Side-chain replacements in an antibody Fv against Phi PVL-like protein

Target, Phi PVL-like protein: MDEIVKHHLLKVNKLSQEVLEQVISESQTYGDAKENLNELKILAKSHFKTEHLTTIYDQALLDLEEKINATLIKK

Starting Fv (heavy chain H: and light chain L:, each numbered sequentially): VH: QVQLQESGAGLVKPSETLSLTCGVAGGFVFLGPKSWIRQPPGKGLEWIGEIFSLDFTNYNPSLKSRVTISVDTSKSQFSLKLSSVTAADTAVYYCARGGTKGEAPNALLYWGQGTLVTVSS VL: DIQMTQSPSILSASVGDRVTITCRASQSISNFFAWYQQKPGKAPTLVIYDATNLLSGVPSRFSGTESGTEFTLTISSLQPDDFATYYCQQSFDPPSTFGQGTKLEIK

The predicted pose of the binder on its target:
């Protein structure tokens, strides 16, 4: 049971990381990336008629916020 | 506000490939479904296909594998290629997409003005 | 594929008339349904989305209803600008499909 659950958690985390990386690569700023990721969440739910992707996108939003918060202020 | 504009050759020879591009202004081109629709003269609307985000496509089975829809985010464009055309592919071609920020995301809110493509020798 | 059957194909009416156009889906599509208006030589324009929601800027004389797999577009008092062809569309399951259209003509 524990190894199966760990395997699934790793796959879910990888999907969140892949989504975040793609949205950042298509965005001009981290602020744009946040807006785009929120919009992707709404559109995917509507288009695919499911809540299943919402958790993946919410984790990507949390990871983005951590990346923003860890970014050094350049003086 | 999002604005769409079709471009491409208006005359295509039989057996060649029809190629159209939709320019997108006022919105990020990679988000959400982007669609191609056609209308033969005097007839109804036919959905050709869509691309969600960058590479998730759905195509009308009646057009089989003749359709390719793609996105170029660096140019803010998405494109249609329809191979092996015949006279039956003569139509006005429209690009369209859904609304954003919760405004009609499941409907085609934004349309290009349409471009006639004629297939003739 | 989900078939959208529109009726009537042609509707003749006078200014001031109340008109109703019907579209039936071959299966349940929830509210993934829209109505479009198209004038000659122009692209279609969205009128109703999510089966019953009037798009901002569309006159309030337009309304949409949903009952099971039957959808209606009603114009409560027909104006000259409303003579056009109307199409319904389902977006529930690919391929997305349109009704065959209803041409609304002046009597």
């Amino acid at each position: 049971m524990d190894e199966i659950v760990k395997h699934h958690l790793l796959k879910v985390n990888k999907l969140s990381q892949e989504v975040l990386e793609q949205v950042i690569s298509e965005s001009q700023t981290y602020g744009d990336a946040k807006e785009n990721l929120n919009e992707l969440k709404i559109l995917a739910k509507s288009h695919f008629k499911t809540e299943h992707l919402t958790t993946i996108y919410d984790q990507a939003l949390l990871d983005l916020e951590e990346k923003i918060n860890a970014t050094l202020i350049k003086k | 506000q999002v604005q769409l504009q079709e471009s491409g050759a208006g005359l295509v020879k039989p057996s060649e490939t029809l190629s159209l591009t939709c320019g997108v202004a006022g919105g990020f081109v990679f988000l959400g479904p982007k669609s191609w629709i056609r209308q033969p003269p005097g007839k109804g609307l036919e959905w050709i296909g869509e691309i969600f985000s960058l590479d998730f496509t759905n195509y009308n089975p009646s057009l089989k594998s003749r359709v390719t829809i793609s996105v170029d985010t660096s140019k803010s464009q998405f494109s249609l290629k329809l191979s092996s055309v015949t006279a039956a592919d003569t139509a006005v071609y429209y690009c369209a997409r859904g609304g954003t920020k919760g405004e009609a995301p499941n409907a085609l809110l934004y349309w290009g003005q349409g471009t006639l493509v004629t297939v003739s020798s | 594929d989900i078939q959208m059957t529109q009726s009537p194909s042609i509707l003749s009416a006078s200014v001031g008339d109340r008109v109703t156009i019907t579209c039936r889906a071959s299966q349940s599509i929830s509210n993934f349904f829209a109505w479009y208006q198209q004038k000659p030589g122009k692209a279609p324009t969205l009128v109703i989305y999510d089966a019953t929601n009037l798009l901002s800027g569309v006159p309030s004389r337009f309304s949409g209803t949903e009952s099971g797999t039957e959808f209606t577009l009603t114009i409560s008092s027909l104006q000259p600008d409303d003579f056009a062809t109307y199409y319904c569309q389902q977006s529930f399951d690919p391929p997305s499909t349109f009704g065959q259209g209803t041409k609304l003509e002046i009597k």

All structures and effects described here were computed by structure prediction, and none was confirmed by experiment.

With the starting Fv as the parent, H:p.Phe52Leu reduced predicted binding. In CDR-H2, H:Phe52 had rested against target Leu40, Leu43, Ala44, His47 and Phe48, a mostly hydrophobic helical surface. The variant could not be placed reliably, but leucine is smaller and lacks a flat ring, so it probably covered that surface less well.

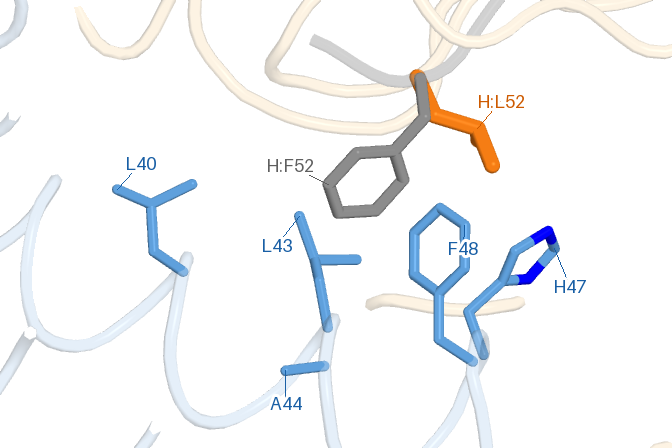
H:p.Phe52Leu with target Leu40, Leu43, Ala44, His47 and Phe48; close-ups show the old side chain in gray, the new one in orange and target residues in blue. Only one of the repeated predictions is pictured each time, with dashes for its possible hydrogen bonds; the description keeps to bonds found in a majority of the models.

The CDR-H2 replacement H:p.Glu50Ser was predicted to be deleterious. The parent's glutamate formed a hydrogen bond with target His47. No dependable pose emerged with serine, whose hydroxyl can hydrogen-bond but may have been too close to the backbone to reach the histidine.

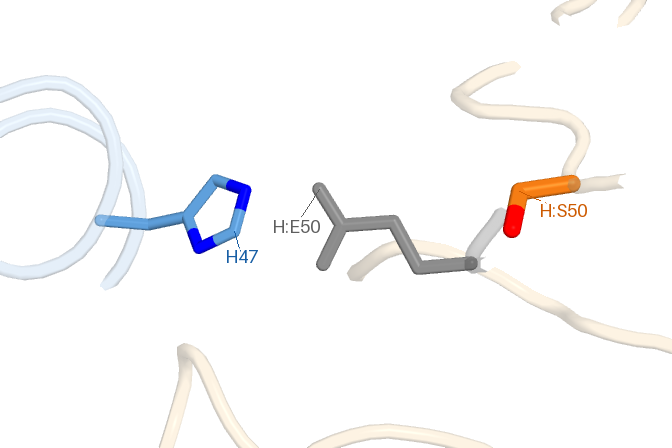
H:p.Glu50Ser beside target His47.

At the same position, H:p.Glu50Thr was disfavored by the calculation. Its binding geometry was also uncertain. Threonine, like serine, is short and neutral, so the two results suggested that the bond to target His47 depended on glutamate's reach, its charge or both.

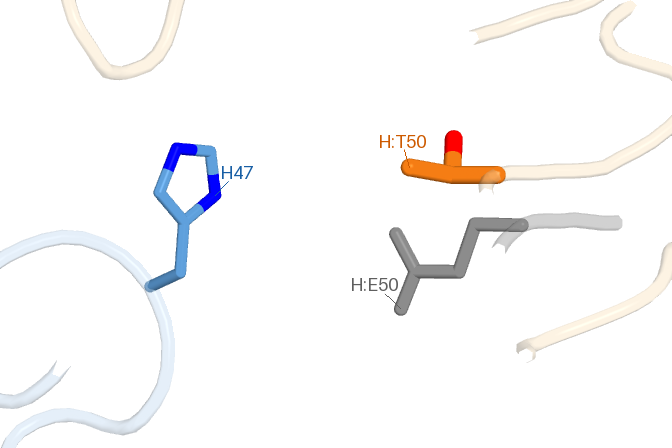
H:p.Glu50Thr beside target His47.

In CDR-H1, H:p.Pro33Ser reduced predicted binding. The proline had lain against target His47, while the serine's contacts could not be established. Proline supplies a nonpolar ring and restricts the backbone, and losing either could have mattered.

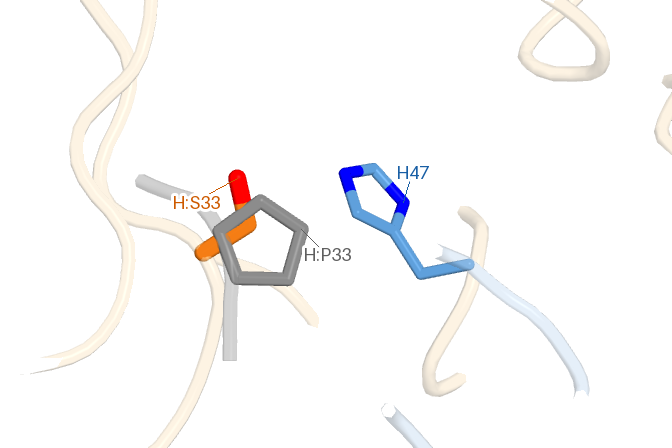
H:p.Pro33Ser near target His47.

The charge reversal H:p.Lys101Glu in CDR-H3 was predicted to be deleterious. H:Lys101 had made a backbone hydrogen bond to target Glu39. Glutamate could in principle keep that bond, but it would bring a negative charge near an acidic residue. Repulsion was therefore plausible, although there was no trustworthy pose in which to check it.

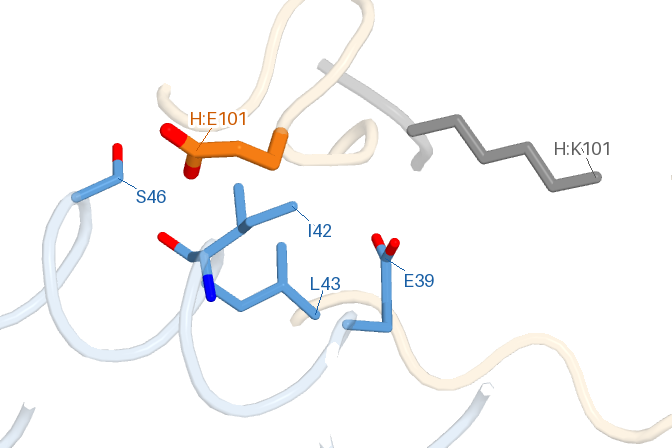
H:p.Lys101Glu laid onto the parent's pose, with target Glu39, Ile42, Leu43 and Ser46.

H:p.Phe30Asn, in CDR-H1, was disfavored. The phenylalanine only grazed target Glu26, and the variant had no well-defined position on the target. So faint a contact did not explain the loss.

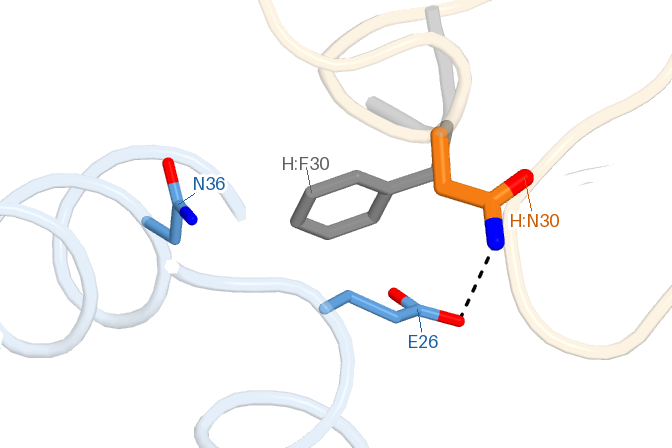
H:p.Phe30Asn with target Glu26 and Asn36.

With H:p.Thr100Lys in CDR-H3, predicted binding was reduced. H:Thr100 made marginal contact with target Glu39. Lysine can pair with glutamate, but no convincing complex was modelled, perhaps because the loop could not accommodate the longer side chain.

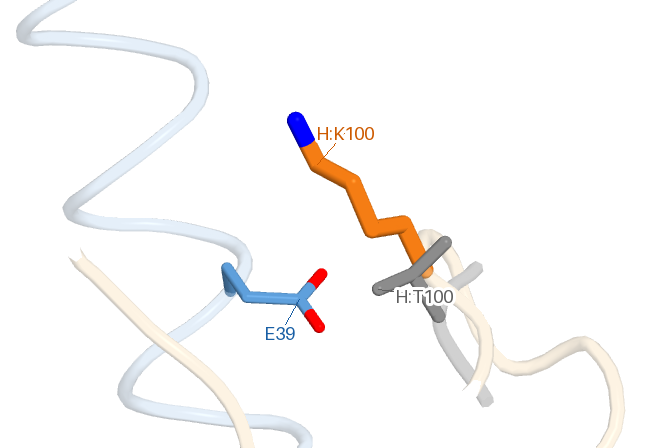
H:p.Thr100Lys near target Glu39.

The opposite charge, H:p.Thr100Glu, was also predicted to be deleterious. Its placement relative to target Glu39 remained uncertain. Since both charges lost to threonine, size or shape seemed a likelier cause than electrostatics alone.

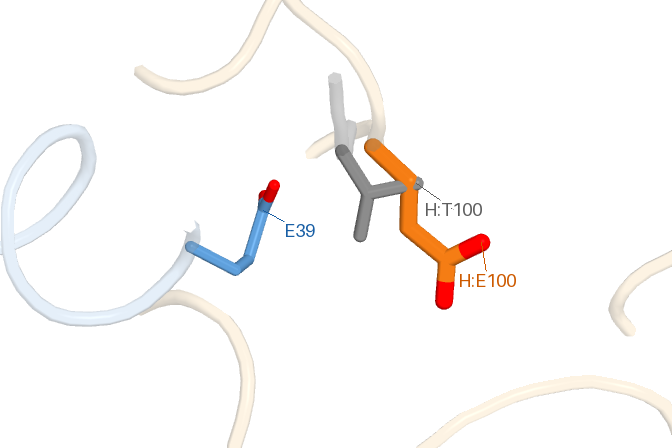
H:p.Thr100Glu superimposed on the parent's pose, with target Glu39.

H:p.Leu54Arg in CDR-H2 reduced predicted binding. The leucine had leaned on target Gln22, and the arginine's contacts were unresolved. A long, charged side chain may have been a poor substitute for compact nonpolar packing, even beside a polar residue.

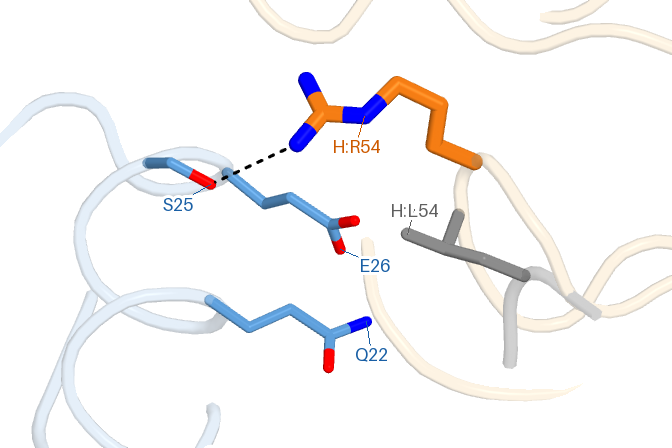
H:p.Leu54Arg with target Gln22, Ser25 and Glu26.

H:p.Phe52Tyr was disfavored by the calculation. Tyrosine retained the ring that had met target Leu40, Leu43, Ala44, His47 and Phe48, yet gave no reliable pose. Its added hydroxyl needs room and, if buried, a hydrogen-bond partner. Together with the leucine result, this suggested a site closely matched to phenylalanine.

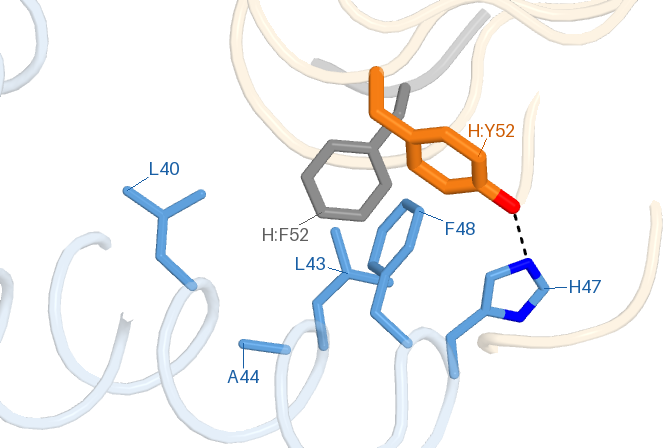
H:p.Phe52Tyr with target Leu40, Leu43, Ala44, His47 and Phe48.

The CDR-H3 variant H:p.Gly99Ser was predicted to be deleterious. The glycine just brushed target Leu43, and the variant's placement was doubtful, so the contacts offered little explanation. The loop may have needed a backbone conformation or a tight fit that only glycine readily allows.

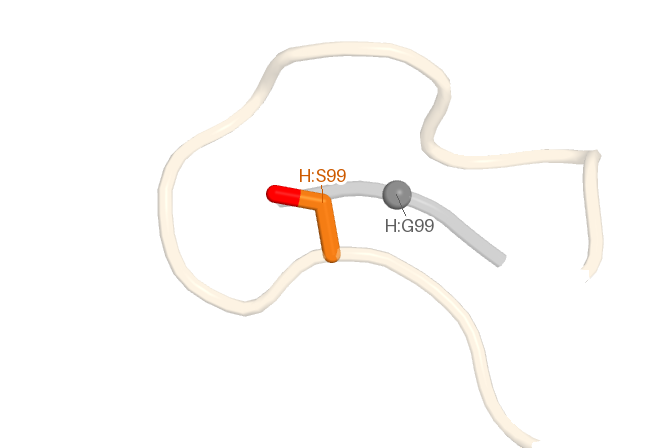
H:p.Gly99Ser, with no target residue close enough to be drawn.

H:p.Phe30Arg reduced predicted binding. Arginine could in principle have turned the light touch on target Glu26 into a salt bridge, but no credible pose supported that. With asparagine also disfavored, the position appeared to prefer a hydrophobic ring to a polar group.

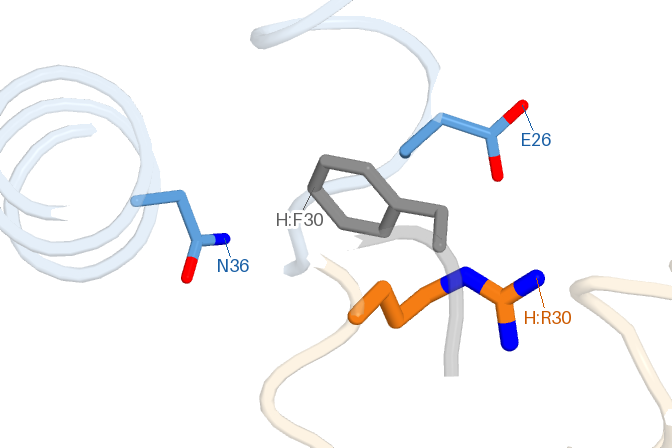
H:p.Phe30Arg laid onto the parent's pose, with target Glu26 and Asn36.

H:p.Phe28Pro, in CDR-H1, improved predicted binding, and this variant became the parent. The phenylalanine had packed against target Asn36, whereas proline scarcely reached it. The contacts thus did not account for the gain. One possibility was that proline's restricted backbone held the loop in a more suitable shape.

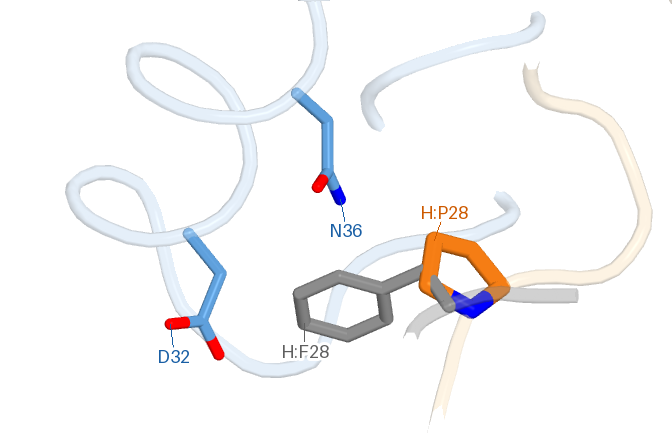
H:p.Phe28Pro with target Asp32 and Asn36.

On that parent, H:p.Pro105Leu in CDR-H3 was predicted to be beneficial and was carried forward. The proline had only skimmed target Leu43 and Ser46. Leucine instead packed against target Glu39, whose side chain offers nonpolar carbons as well as a charge, and the Fv shifted on the target.

In the new pose, H:Pro28 rested on target Glu26, H:Val29 made a backbone hydrogen bond to that residue, and H:Phe30 moved its packing from target Glu26 to Gln22. Packing was lost between H:Leu31 and target Glu39, and between H:Phe52 and target His47. The benefit may therefore have come as much from reseating CDR-H1 as from the leucine's own contact.

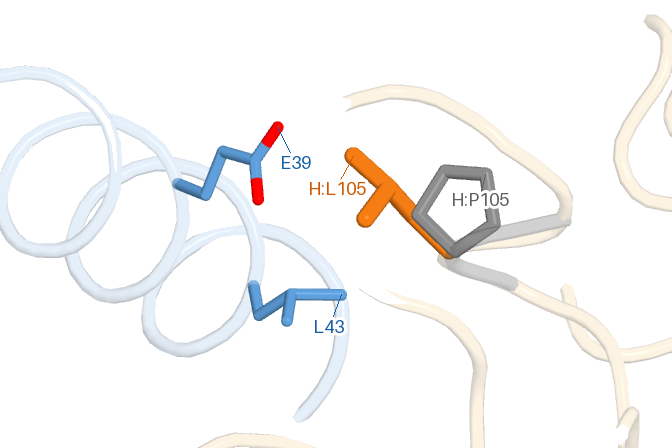
H:p.Pro105Leu with target Glu39 and Leu43, the old binder laid onto the new pose.

With both replacements in place, H:p.Thr100Asn greatly reduced predicted binding. H:Thr100 still had little contact with target Glu39, and the variant could not be positioned with confidence. Asparagine is neutral and close to threonine in size, so the three replacements here pointed to a structural role for threonine's branched shape or hydroxyl, which the target contacts did not reveal.

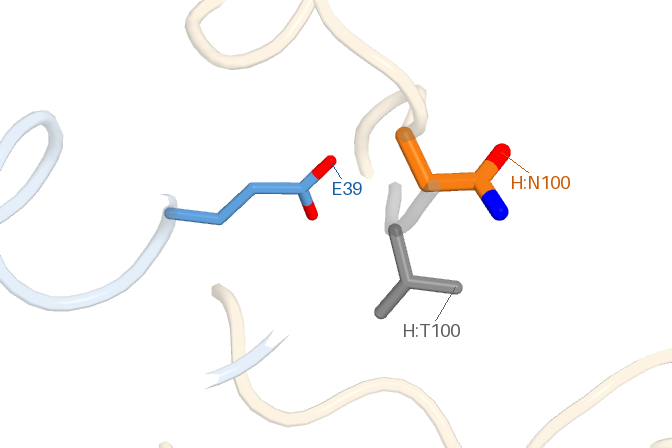
H:p.Thr100Asn near target Glu39.

H:p.Phe52Leu, repeated on the current parent, was strongly disfavored. The ring no longer packed against target His47 but still covered Leu40, Leu43, Ala44 and Phe48. Leucine again yielded no dependable complex, suggesting that the need for phenylalanine had survived the shift in pose.

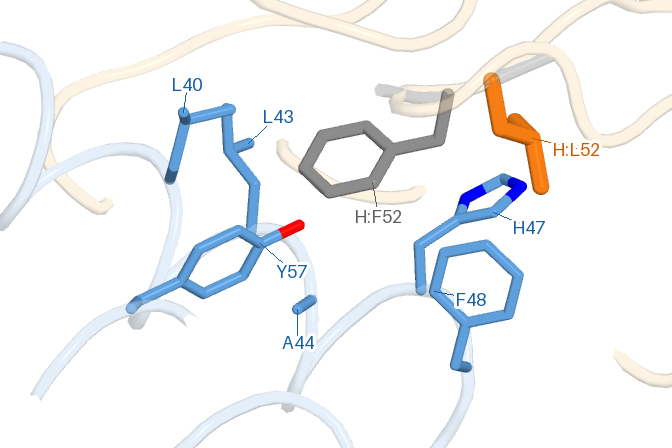
H:p.Phe52Leu with target Leu40, Leu43, Ala44, His47, Phe48 and Tyr57.

H:p.Leu105Tyr was predicted to be highly deleterious. The leucine had sat against target Glu39, while the tyrosine variant's placement was unreliable. Leucine had now outranked both proline and tyrosine, perhaps because it offered more reach and flexibility than the first without the rigid bulk of the second.

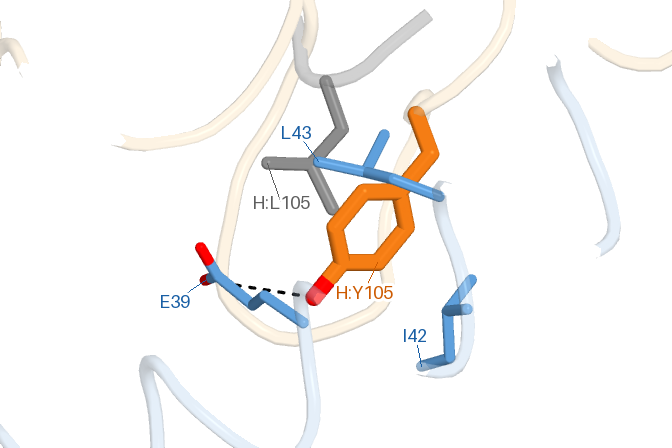
H:p.Leu105Tyr with target Glu39, Ile42 and Leu43.

In CDR-L3, L:p.Ser96Arg improved predicted binding and was kept. The serine had no consistent contact with the target. Arginine reached target His47, packed against it and hydrogen-bonded to both its backbone and its side chain. Its length and multiple hydrogen-bond donors probably suited it to bridging this gap.

Nearby, H:Pro33 and H:Glu50 transferred their packing from target His47 to Phe48. H:Asn106 gained a hydrogen bond to target His47, while H:Asn58 lost one to that residue's backbone.

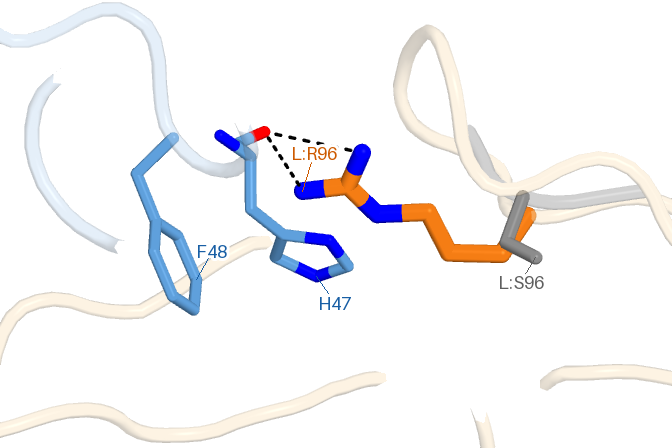
L:p.Ser96Arg with target His47 and Phe48.

The best design overall was H:p.Phe28Pro/H:p.Pro105Leu/L:p.Ser96Arg. Its predicted binding was greatly improved over the starting Fv, although its interface was modelled with only moderate confidence.

Final Fv: VH: QVQLQESGAGLVKPSETLSLTCGVAGGPVFLGPKSWIRQPPGKGLEWIGEIFSLDFTNYNPSLKSRVTISVDTSKSQFSLKLSSVTAADTAVYYCARGGTKGEALNALLYWGQGTLVTVSS VL: DIQMTQSPSILSASVGDRVTITCRASQSISNFFAWYQQKPGKAPTLVIYDATNLLSGVPSRFSGTESGTEFTLTISSLQPDDFATYYCQQSFDPPRTFGQGTKLEIK

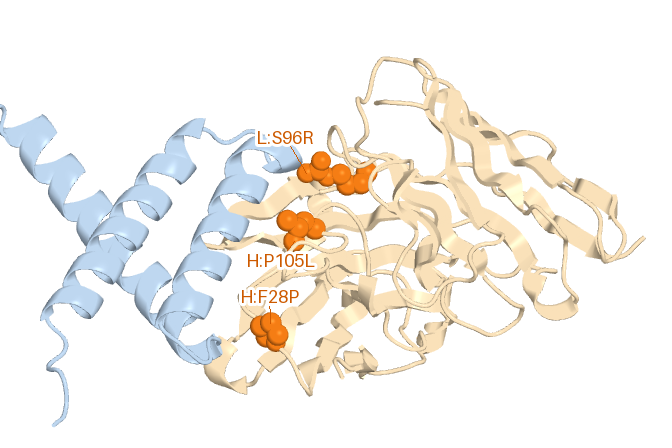
The whole final complex, with the target in pale blue, the Fv in pale orange and the side chains that differ from the start as orange spheres.

Taken together, the predictions favored a binder that covered the target's hydrophobic helical surface with closely fitting nonpolar side chains. H:Phe52 was central, lying on target Leu40, Leu43, Ala44 and Phe48, with H:Pro33 also meeting Leu43 and Phe48. In the final model, H:Phe30 covered target Val19, Gln22 and Val23, and H:Leu54 met target Leu15, Val19 and Ile56. H:Leu31 and H:Phe56 extended this packing but were never varied.

Around that surface, the calculations favored polar side chains with enough reach. H:Glu50 and L:Arg96 engaged target His47, and H:Lys101 formed salt bridges with target Asp32 and Glu35 in the final model. Target Glu26 and Glu39 took backbone hydrogen bonds from CDR-H1 and CDR-H3 respectively, while the untested L:Phe92 and L:Asp93 held target Lys49. Within the heavy-chain loops, the preferred residues were H:Pro28, H:Gly99 and H:Thr100, possibly for their effect on shape, and a medium-sized aliphatic side chain, H:Leu105, against target Glu39.

The predictions argued against shrinking or hydroxylating H:Phe52, shortening H:Glu50, reversing the charge of H:Lys101, enlarging H:Leu105 to tyrosine, and putting polar residues in place of H:Phe30, H:Pro33 or H:Leu54. They also disfavored every replacement tried at H:Gly99 and H:Thr100, so sparse contact with this target did not mean that a position was free to change.